Antibody Fv design against a DUF2171 domain-containing protein

The target is a DUF2171 domain-containing protein from a Caldilineaceae bacterium, possibly one domain of it. The site combines an acidic loop with neighbouring strands and a helix that carry several basic residues.

Target sequence: MDTLDDGHSPSTLMESGILPIADPMVTGVRLQRGMLVLDQDELVVGHVAALVVTHNAHVTTHFLLHEEHQSHYRRCPVELIKAVVAGRIQLRIVREKVQNLPLWHSNE

Starting antibody Fv: VH: QVQLQQSGAELVRAGSSVKMSCKASGYSFKDAIMNWVKQRPGQGLEWIGYIILQYGLTSYNEKFKGKTTLTVDRSSSTAYMQLRSLTSEDAAVYFCARKDHKKRGGKYVISISWGQGTTLTVSS VL: DIQMTQTTSSLSASLGDRVTISCRASQDVEDLLNWYQQKPDGTVKLLIYYADELHSGVPSRFSGSGSGTDYSLTISNLEHEDIATYFCQQRYGPTKTFGGGTKLEIK

Here is the predicted structure of the unmutated complex.
Amino acid sequence: MDTLDDGHSPSTLMESGILPIADPMVTGVRLQRGMLVLDQDELVVGHVAALVVTHNAHVTTHFLLHEEHQSHYRRCPVELIKAVVAGRIQLRIVREKVQNLPLWHSNE
Amino acid sequence: QVQLQQSGAELVRAGSSVKMSCKASGYSFKDAIMNWVKQRPGQGLEWIGYIILQYGLTSYNEKFKGKTTLTVDRSSSTAYMQLRSLTSEDAAVYFCARKDHKKRGGKYVISISWGQGTTLTVSS
Amino acid sequence: DIQMTQTTSSLSASLGDRVTISCRASQDVEDLLNWYQQKPDGTVKLLIYYADELHSGVPSRFSGSGSGTDYSLTISNLEHEDIATYFCQQRYGPTKTFGGGTKLEIK
């Protein structure tokens, strides 16, 4: 399969991926397509559309966020995950700052 | 603005259960989160938990996990709180508070609307 | 749980005064701090969210400030309708704790 070019490591879109973060709240947690995403203040943002996983190390680096009522996706680095509770993701940023995340385009 | 109507005052015997309601009028619950808050007579506010109305997903103050159950009926836009094994410590006013947001002029604005409160009295 | 302290439980002031109500968190709450007003009849309203954002319809004589662990609500040009109890609440932690409240009376 072809890979996403980040200048060094190729990446693939996956339906799930394991978080590489050493934080006890999130270490080893499997993210999956469809998981609900909340902002830092627990407002509903949207859902996980896909995971971005590096090919050579199977490291999840981002997830694609499908915002409620939007037709586009945004790339969300996994470092912005504050917690994963009962199958839902809480971000470290408020809803307002979510609109600053880069848009994802299908040719990336 | 969303208006919340809470169910009427309750007088309930110690040891039994009560279920109170909070109904939103005139607006979809799609992205809203219903919080519940306890206030003992003449005292401060204590957060009980919330329920994400569209999904029925809950988060509880650990202190209330064995005491309370939060549910929602999406078809009637009504949230419920059940309290079990009532004691005199449960006598209080209970509020619902609906938190949502909307985009206004390119900015996300927070809105929190409070119900009028439901007074619970517990008899021996 | 994050503890929220309002050391002043009761405060008395005159019409037209400027008052400041303090709220201290036991840890950094990253500006996820709300202020509420509870009138004597028991009704509760949001005044300020995210530490300093004025809720829609709230008079501009209310303002919030602070960061980290120390937050304040300021009420300028006190009016009779400002007789109320004021609560802070942090929403940073999993338990969304309130301060103990500050009752404002106008003499």
């Amino acid at each position: 399969m072809d890979t996403l070019d980040d200048g060094h490591s190729p990446s693939t879109l996956m339906e799930s991926g394991i978080l590489p973060i050493a934080d006890p709240m999130v270490t080893g947690v499997r993210l999956q397509r469809g998981m609900l995403v909340l902002d830092q203040d627990e407002l509903v943002v949207g859902h996980v559309a896909a995971l971005v996983v590096t090919h050579n190390a199977h490291v999840t680096t981002h997830f694609l966020l499908h915002e409620e009522h939007q037709s586009h996706y945004r790339r969300c680095p996994v470092e912005l995950i504050k917690a994963v509770v009962a199958g839902r993701i809480q971000l470290r940023i408020v809803r307002e700052k979510v609109q600053n995340l880069p848009l994802w385009h299908s040719n990336e | 603005q969303v208006q919340l109507q809470q169910s009427g005052a309750e007088l309930v015997r110690a040891g039994s259960s009560v279920k109170m309601s909070c109904k939103a009028s005139g607006y979809s619950f799609k992205d809203a989160i219903m919080n519940w808050v306890k206030q003992r007579p003449g005292q401060g506010l204590e957060w009980i938990g919330y329920i994400i109305l569209q999904y029925g997903l809950t988060s509880y103050n650990e202190k209330f996990k064995g005491k309370t159950t939060l549910t929602v009926d999406r078809s009637s836009s009504t949230a419920y709180m059940q309290l079990r094994s009532l004691t005199s410590e449960d006598a209080a006013v209970y509020f619902c508070a609906r938190k949502d947001h909307k985009k206004r002029g390119g900015k996300y604005v927070i809105s929190i609307s409070w119900g009028q409160g439901t007074t619970l009295t517990v008899s021996s | 749980d994050i503890q929220m302290t309002q050391t002043t439980s009761s405060l008395s002031a005159s019409l037209g005064d400027r008052v400041t109500i303090s709220c201290r968190a036991s840890q950094d709450v990253e500006d996820l701090l709300n202020w509420y007003q509870q009138k004597p009849d028991g009704t509760v309203k949001l005044l300020i969210y995210y530490a300093d954002e004025l809720h829609s319809g709230v008079p501009s004589r209310f303002s919030g400030s602070g960061s980290g662990t120390d937050y304040s609500l300021t009420i300028s040009n006190l009016e009779h309708e400002d007789i109320a109890t004021y609560f802070c609440q942090q929403r940073y932690g999993p338990t969304k704790t309130f301060g103990g409240g500050t009752k404002l009376e106008i003499k």

Numbering is sequential along each chain. Antibody residues are marked heavy or light, and all others belong to the target. Every structure and binding effect here comes from computation, with nothing measured.

1. What happens when heavy I33K, heavy Y55D, heavy T58V and light R91K are combined? Heavy I33 rests against target E42, which light R91 grazes. Heavy Y55 hydrogen-bonds to E68, and the heavy T58 backbone to R88. Result: a large predicted loss, so the starting design stays. No reliable pose emerges. Placing an aspartate near E68 may cause repulsion, but no one replacement can be blamed.

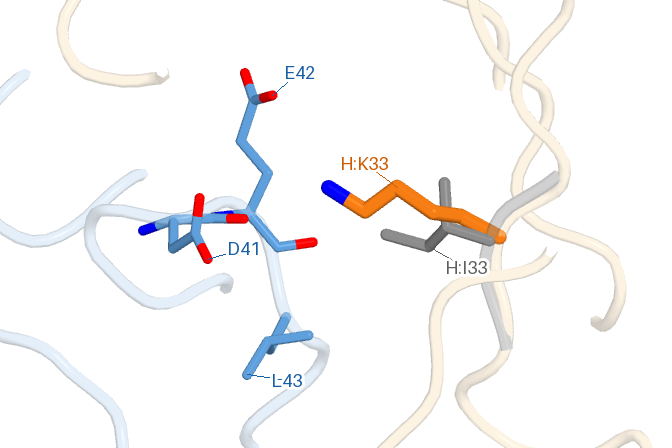
Heavy I33K laid onto the earlier pose near D41, E42 and L43, with the old side chain gray, the new one orange and target residues blue. The close-ups each come from a single predicted structure, whose polar contacts are dashed; the text counts only contacts that most of the models share.

2. What does heavy Y50E do? The tyrosine lies against target E42. Result: predicted affinity is far lower, and the tyrosine stays. The antibody cannot be placed with confidence, probably because glutamate removes ring packing and brings negative charge to an acidic loop.

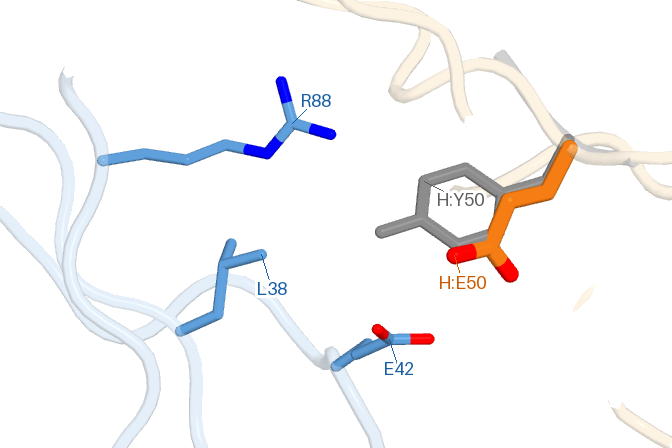
Heavy Y50E laid onto the earlier pose near target L38, E42 and R88.

3. How do heavy I33T, T58P, K99R and H101I fare together? In order, the old residues touch target E42, make a backbone hydrogen bond to R88, form a salt bridge with D41 and lean on L43. Result: the modelled interface improves, and all four are carried forward. Heavy R99 forms salt bridges with both D41 and E42 and hydrogen-bonds to the D41 backbone. Heavy I101 fits against D41 and L43, heavy P58 keeps the backbone bond, and heavy T33 has no lasting contact. Elsewhere, light R91 pairs with E42, heavy K103 reaches E96 and heavy Y108 bonds to the R95 backbone, while light L32 loosens from Q40. Arginine's broad charged group plausibly suits the adjacent acids, though its contribution is not isolated.

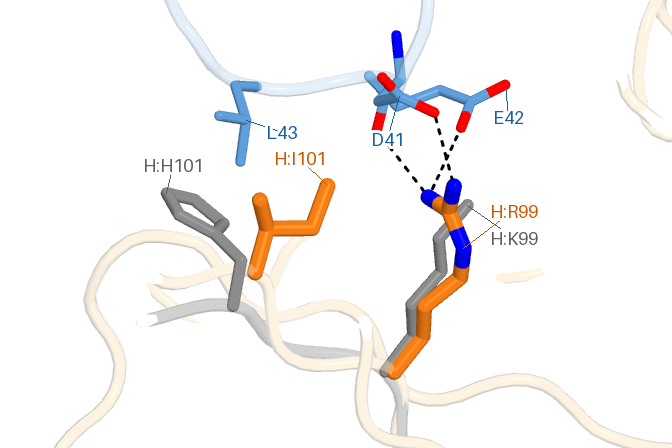
Heavy K99R and H101I near target D41, E42 and L43, with the old binder laid onto the new pose.

4. What follows from heavy L57A with light Y50F, R91Y and Y92I? Heavy L57 brushes target L36 and R88. Light Y50 hydrogen-bonds to D41, light R91 pairs with E42, and light Y92 lies against M25 and K82, hydrogen-bonding to R92 and, through its backbone, to K82. Result: the variant greatly underperforms in silico and is dropped. Its pose is uncertain. Removing polar partners of both D41 and E42 is a possible cause.

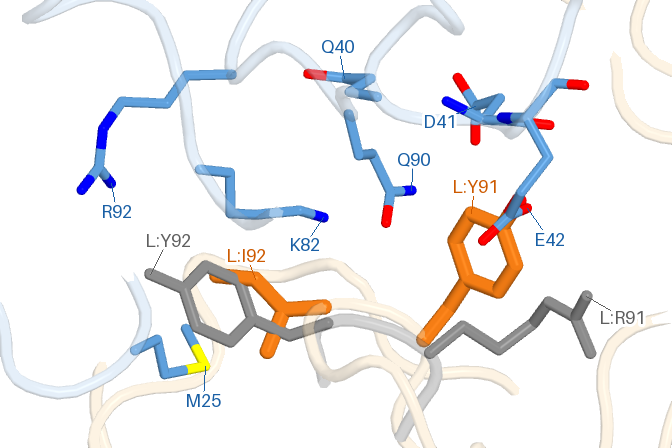
Light Y92I and R91Y laid onto the earlier pose near target M25, E42, K82 and R92.

5. What is the effect of heavy Y55N, P58E and S59D with light P94W? Heavy Y55 touches target V44 and bonds to E68, the heavy P58 backbone bonds to R88, heavy S59 skims V85 and R88, and light P94 sits against V85. Result: the set is predicted to be very harmful and is discarded. No dependable complex forms in the model. Tryptophan may crowd V85, or asparagine may fall short of E68, but these effects cannot be separated.

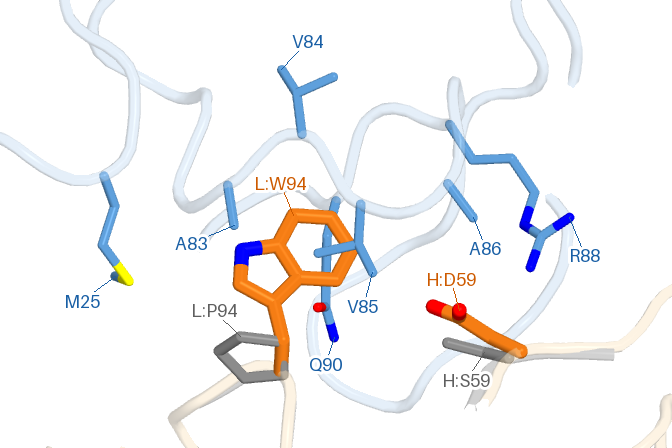
Light P94W and heavy S59D laid onto the earlier pose near target A83, V85 and R88.

6. How does heavy K103L fare alone? The lysine lies along target E96 and forms a salt bridge with it. Result: the modelled interface deteriorates sharply, so lysine remains. There is no trustworthy pose to inspect. Leucine cannot pair with an acid, which suggests that this design depends on a positive partner for E96.

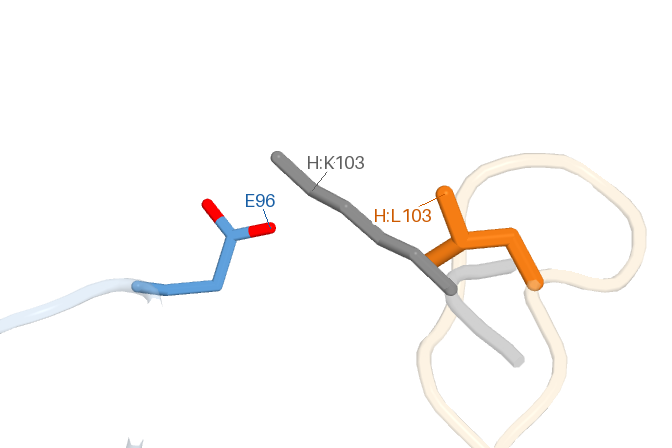
Heavy K103L laid onto the earlier pose beside target E96.

7. What does heavy L57A do by itself? The leucine only brushes target L36 and R88. Result: it is predicted to be harmless, but brings no clear gain and is not kept. Alanine still grazes R88, and heavy Y55 gains contact with L36 and H47, while light E30 and light Y92 lose their bonds to R92. The leucine seems dispensable, so its removal alone is unlikely to explain trial 4.

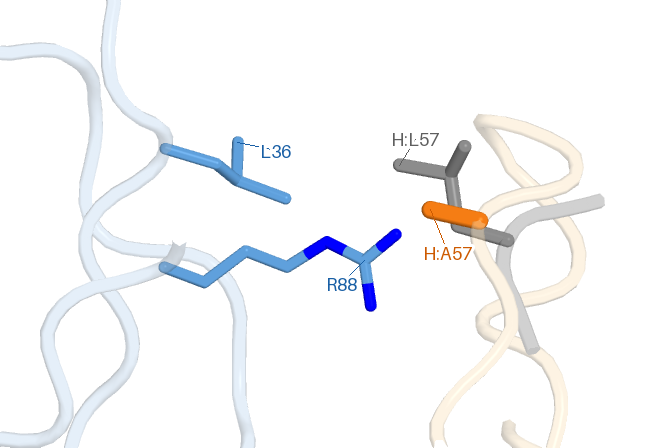
Heavy L57A beside target L36 and R88.

8. What comes of heavy L57E and S59G with light Y50R and Y92N? Both heavy residues lightly touch target R88. Light Y50 bonds to D41, and light Y92 engages M25, K82 and R92. Result: predicted affinity is much lower, and none is retained. The binding arrangement is unresolved. Losing two aromatic contacts may matter more than altering the marginal heavy positions.

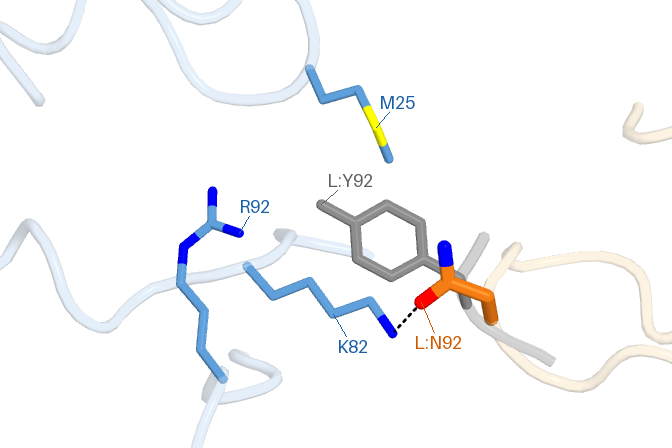
Light Y92N beside target M25, K82 and R92.

9. What if heavy L57D accompanies light E30W, Y92Q and K96N? Heavy L57 skims target L36 and R88, and light Y92 meets M25, K82 and R92. Light E30 forms a salt bridge with R92, as light K96 does with E42. Result: a large predicted loss leaves the best design so far unchanged. No convincing pose appears. Giving up two salt bridges and a ring together could explain this.

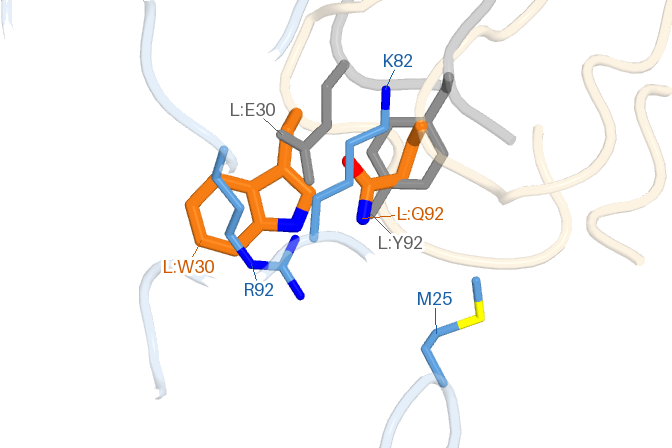
Light Y92Q and E30W beside target M25, K82 and R92.

10. How does light R91N compare? The arginine forms a salt bridge with target E42. Result: it underperforms in silico, and arginine stays. The antibody adopts a different pose, in which light N91 just reaches P24. A short, neutral side chain probably cannot help hold the antibody at E42 as arginine does.

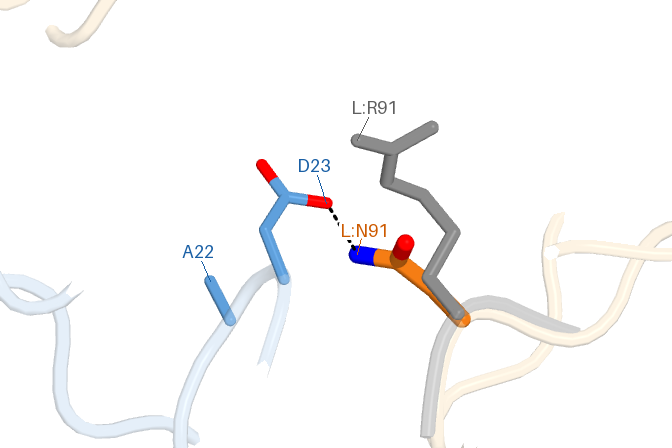
Light R91N near target A22 and D23, with the old binder laid onto the new pose.

11. What does light Y50P change? The tyrosine presses against target D41 and hydrogen-bonds to it. Result: the replacement is predicted to be very harmful and is set aside. The model settles on no reliable pose. Proline lacks both the aromatic ring and the hydroxyl, and may also distort CDR-L2, so the cause could be lost contact or altered loop shape.

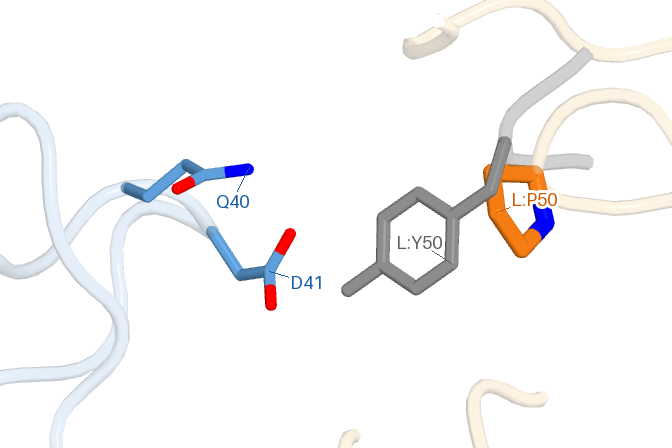
Light Y50P beside target Q40 and D41.

12. What happens with light Y92F? The tyrosine lies against target M25 and K82, with a backbone bond to K82 and a side-chain bond to R92. Result: predicted affinity is about the same, and tyrosine is retained. Phenylalanine keeps the packing and backbone bond at K82 but loses the M25 and R92 contacts, while light L32 settles against Q40. The hydroxyl therefore appears optional.

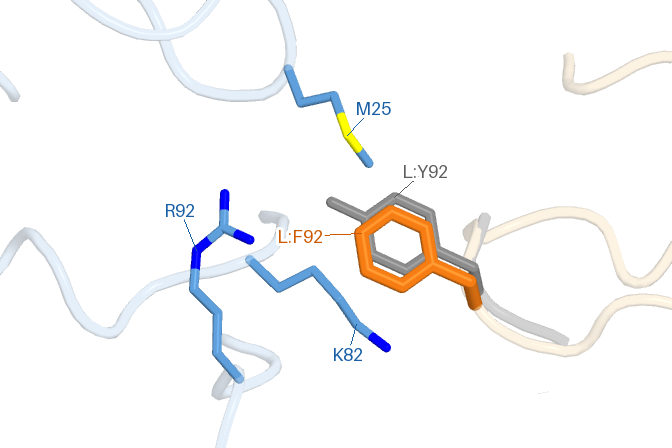
Light Y92F beside target M25, K82 and R92.

13. How do heavy D31Q, Y50K and I110H fare with light L32K? Heavy D31 touches target L43 and pairs with R95, heavy Y50 rests on E42, and heavy I110 grazes D41. Light L32 skims Q40, D41 and K82. Result: the modelled interface deteriorates severely, and the set is dropped. No pose is secure enough to show why. Adding lysines near the acidic loop is apparently not enough when a salt bridge and a ring are also removed.

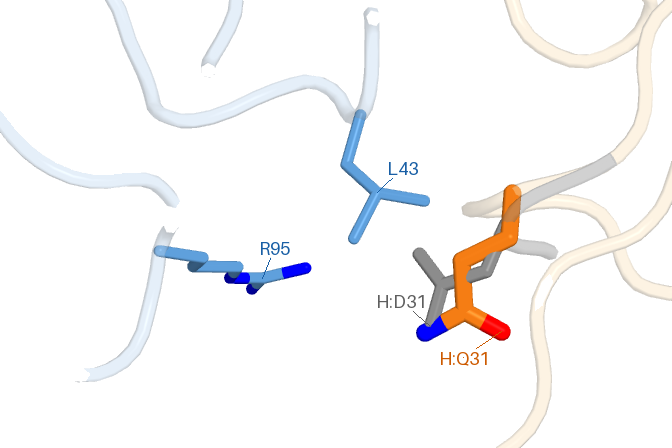
Heavy D31Q beside target L43 and R95.

14. What is the effect of heavy Y108R? This CDR-H3 tyrosine contacts target L43, V94 and E96 and hydrogen-bonds to the R95 backbone. Result: a predicted gain makes this the best design so far. Arginine forms salt bridges with D39, D41 and E96 while still lying against L43 and V94, and light L32 regains its packing with Q40. The new charge pairs likely outweigh the lost backbone bond and the nearby positive charge of R95.

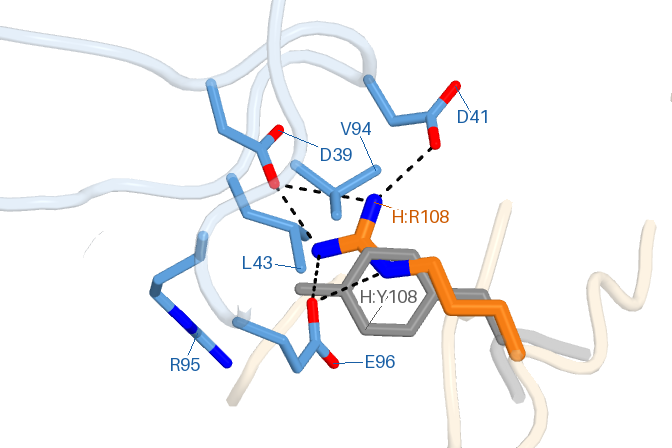
Heavy Y108R among target D39, D41, L43, V94, R95 and E96.

15. What follows from heavy F29L and K103L with light H55E and G93A? Heavy K103 now touches target E96 without a salt bridge, and the other three have no persistent target contact. Result: predicted affinity is higher, and all four are carried forward. Heavy L103 rests against E96, light A93 grazes M25, and light P94 gains contact with A83. Heavy L29 and light E55 make no steady contact. Unlike in trial 6, heavy R108 now pairs with E96, which may make the lysine expendable. The small contact changes do not establish which replacement brings the gain.

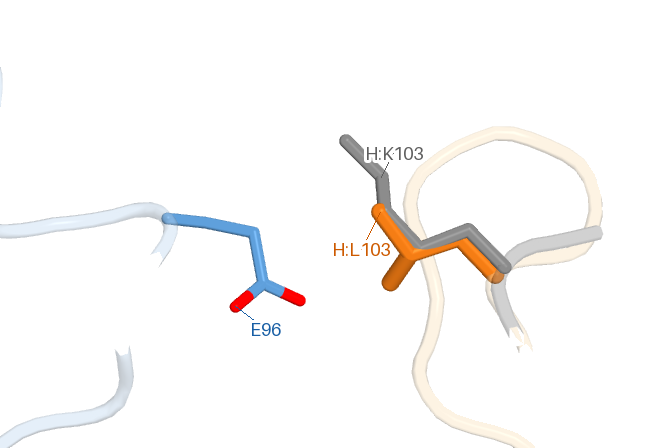
Heavy K103L beside target E96.

16. How does heavy Y50H compare? The tyrosine still lies against target E42. Result: the modelled interface is about as good as before, and the replacement is not adopted. Histidine hydrogen-bonds to E42 and heavy S59 bonds to R88, but heavy R99 loses its E42 salt bridge. These changes may cancel. Together with trial 2, this suggests that a ring suits the position better than an acid.

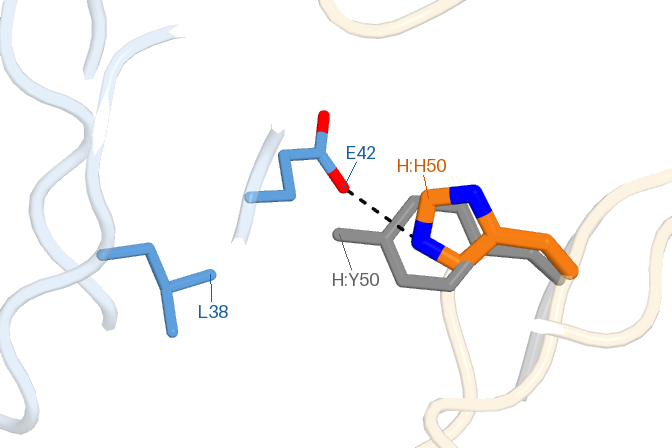
Heavy Y50H beside target L38 and E42.

The overall best is the design from trial 15, which far outperforms the start in silico. It carries heavy F29L, I33T, T58P, K99R, H101I, K103L and Y108R, plus light H55E and G93A.

Final sequence: VH: QVQLQQSGAELVRAGSSVKMSCKASGYSLKDATMNWVKQRPGQGLEWIGYIILQYGLPSYNEKFKGKTTLTVDRSSSTAYMQLRSLTSEDAAVYFCARRDIKLRGGKRVISISWGQGTTLTVSS VL: DIQMTQTTSSLSASLGDRVTISCRASQDVEDLLNWYQQKPDGTVKLLIYYADELESGVPSRFSGSGSGTDYSLTISNLEHEDIATYFCQQRYAPTKTFGGGTKLEIK

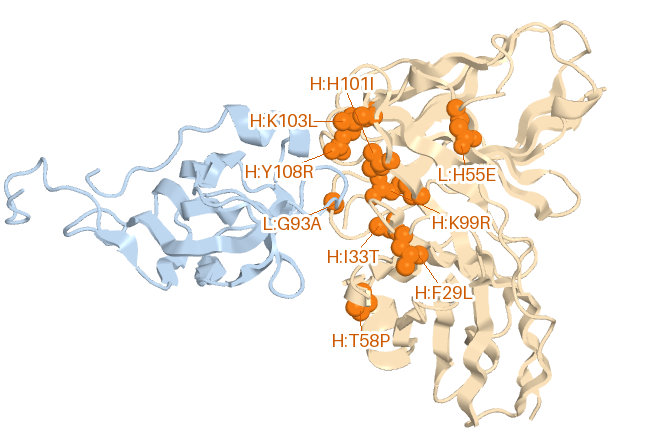
The whole final complex, with the target pale blue, the binder pale orange and side chains that differ from the start as orange spheres.

The predictions favor long, positive side chains placed to meet target D39, D41, E42 and E96: arginine at heavy 99, heavy 108 and light 91, alongside lysine at light 96. Of these, single replacements directly support heavy R108 and light R91. Around the charges, they favor tyrosine at light 50 for D41, tyrosine or histidine at heavy 50 for E42, and tyrosine or phenylalanine at light 92 for K82. Nonpolar heavy I101 and light P94 cover L43 and V85, heavy Y55 bonds to E68, and acidic heavy D31 and light E30 meet R95 and R92, although none of these is tested alone. Heavy 57 tolerates a smaller side chain.

The predictions argue against glutamate at heavy 50, proline at light 50, a short neutral residue at light 91, and removing several established contacts at once. Leucine at heavy 103 appears acceptable only in a suitable background, probably one in which another positive residue pairs with E96.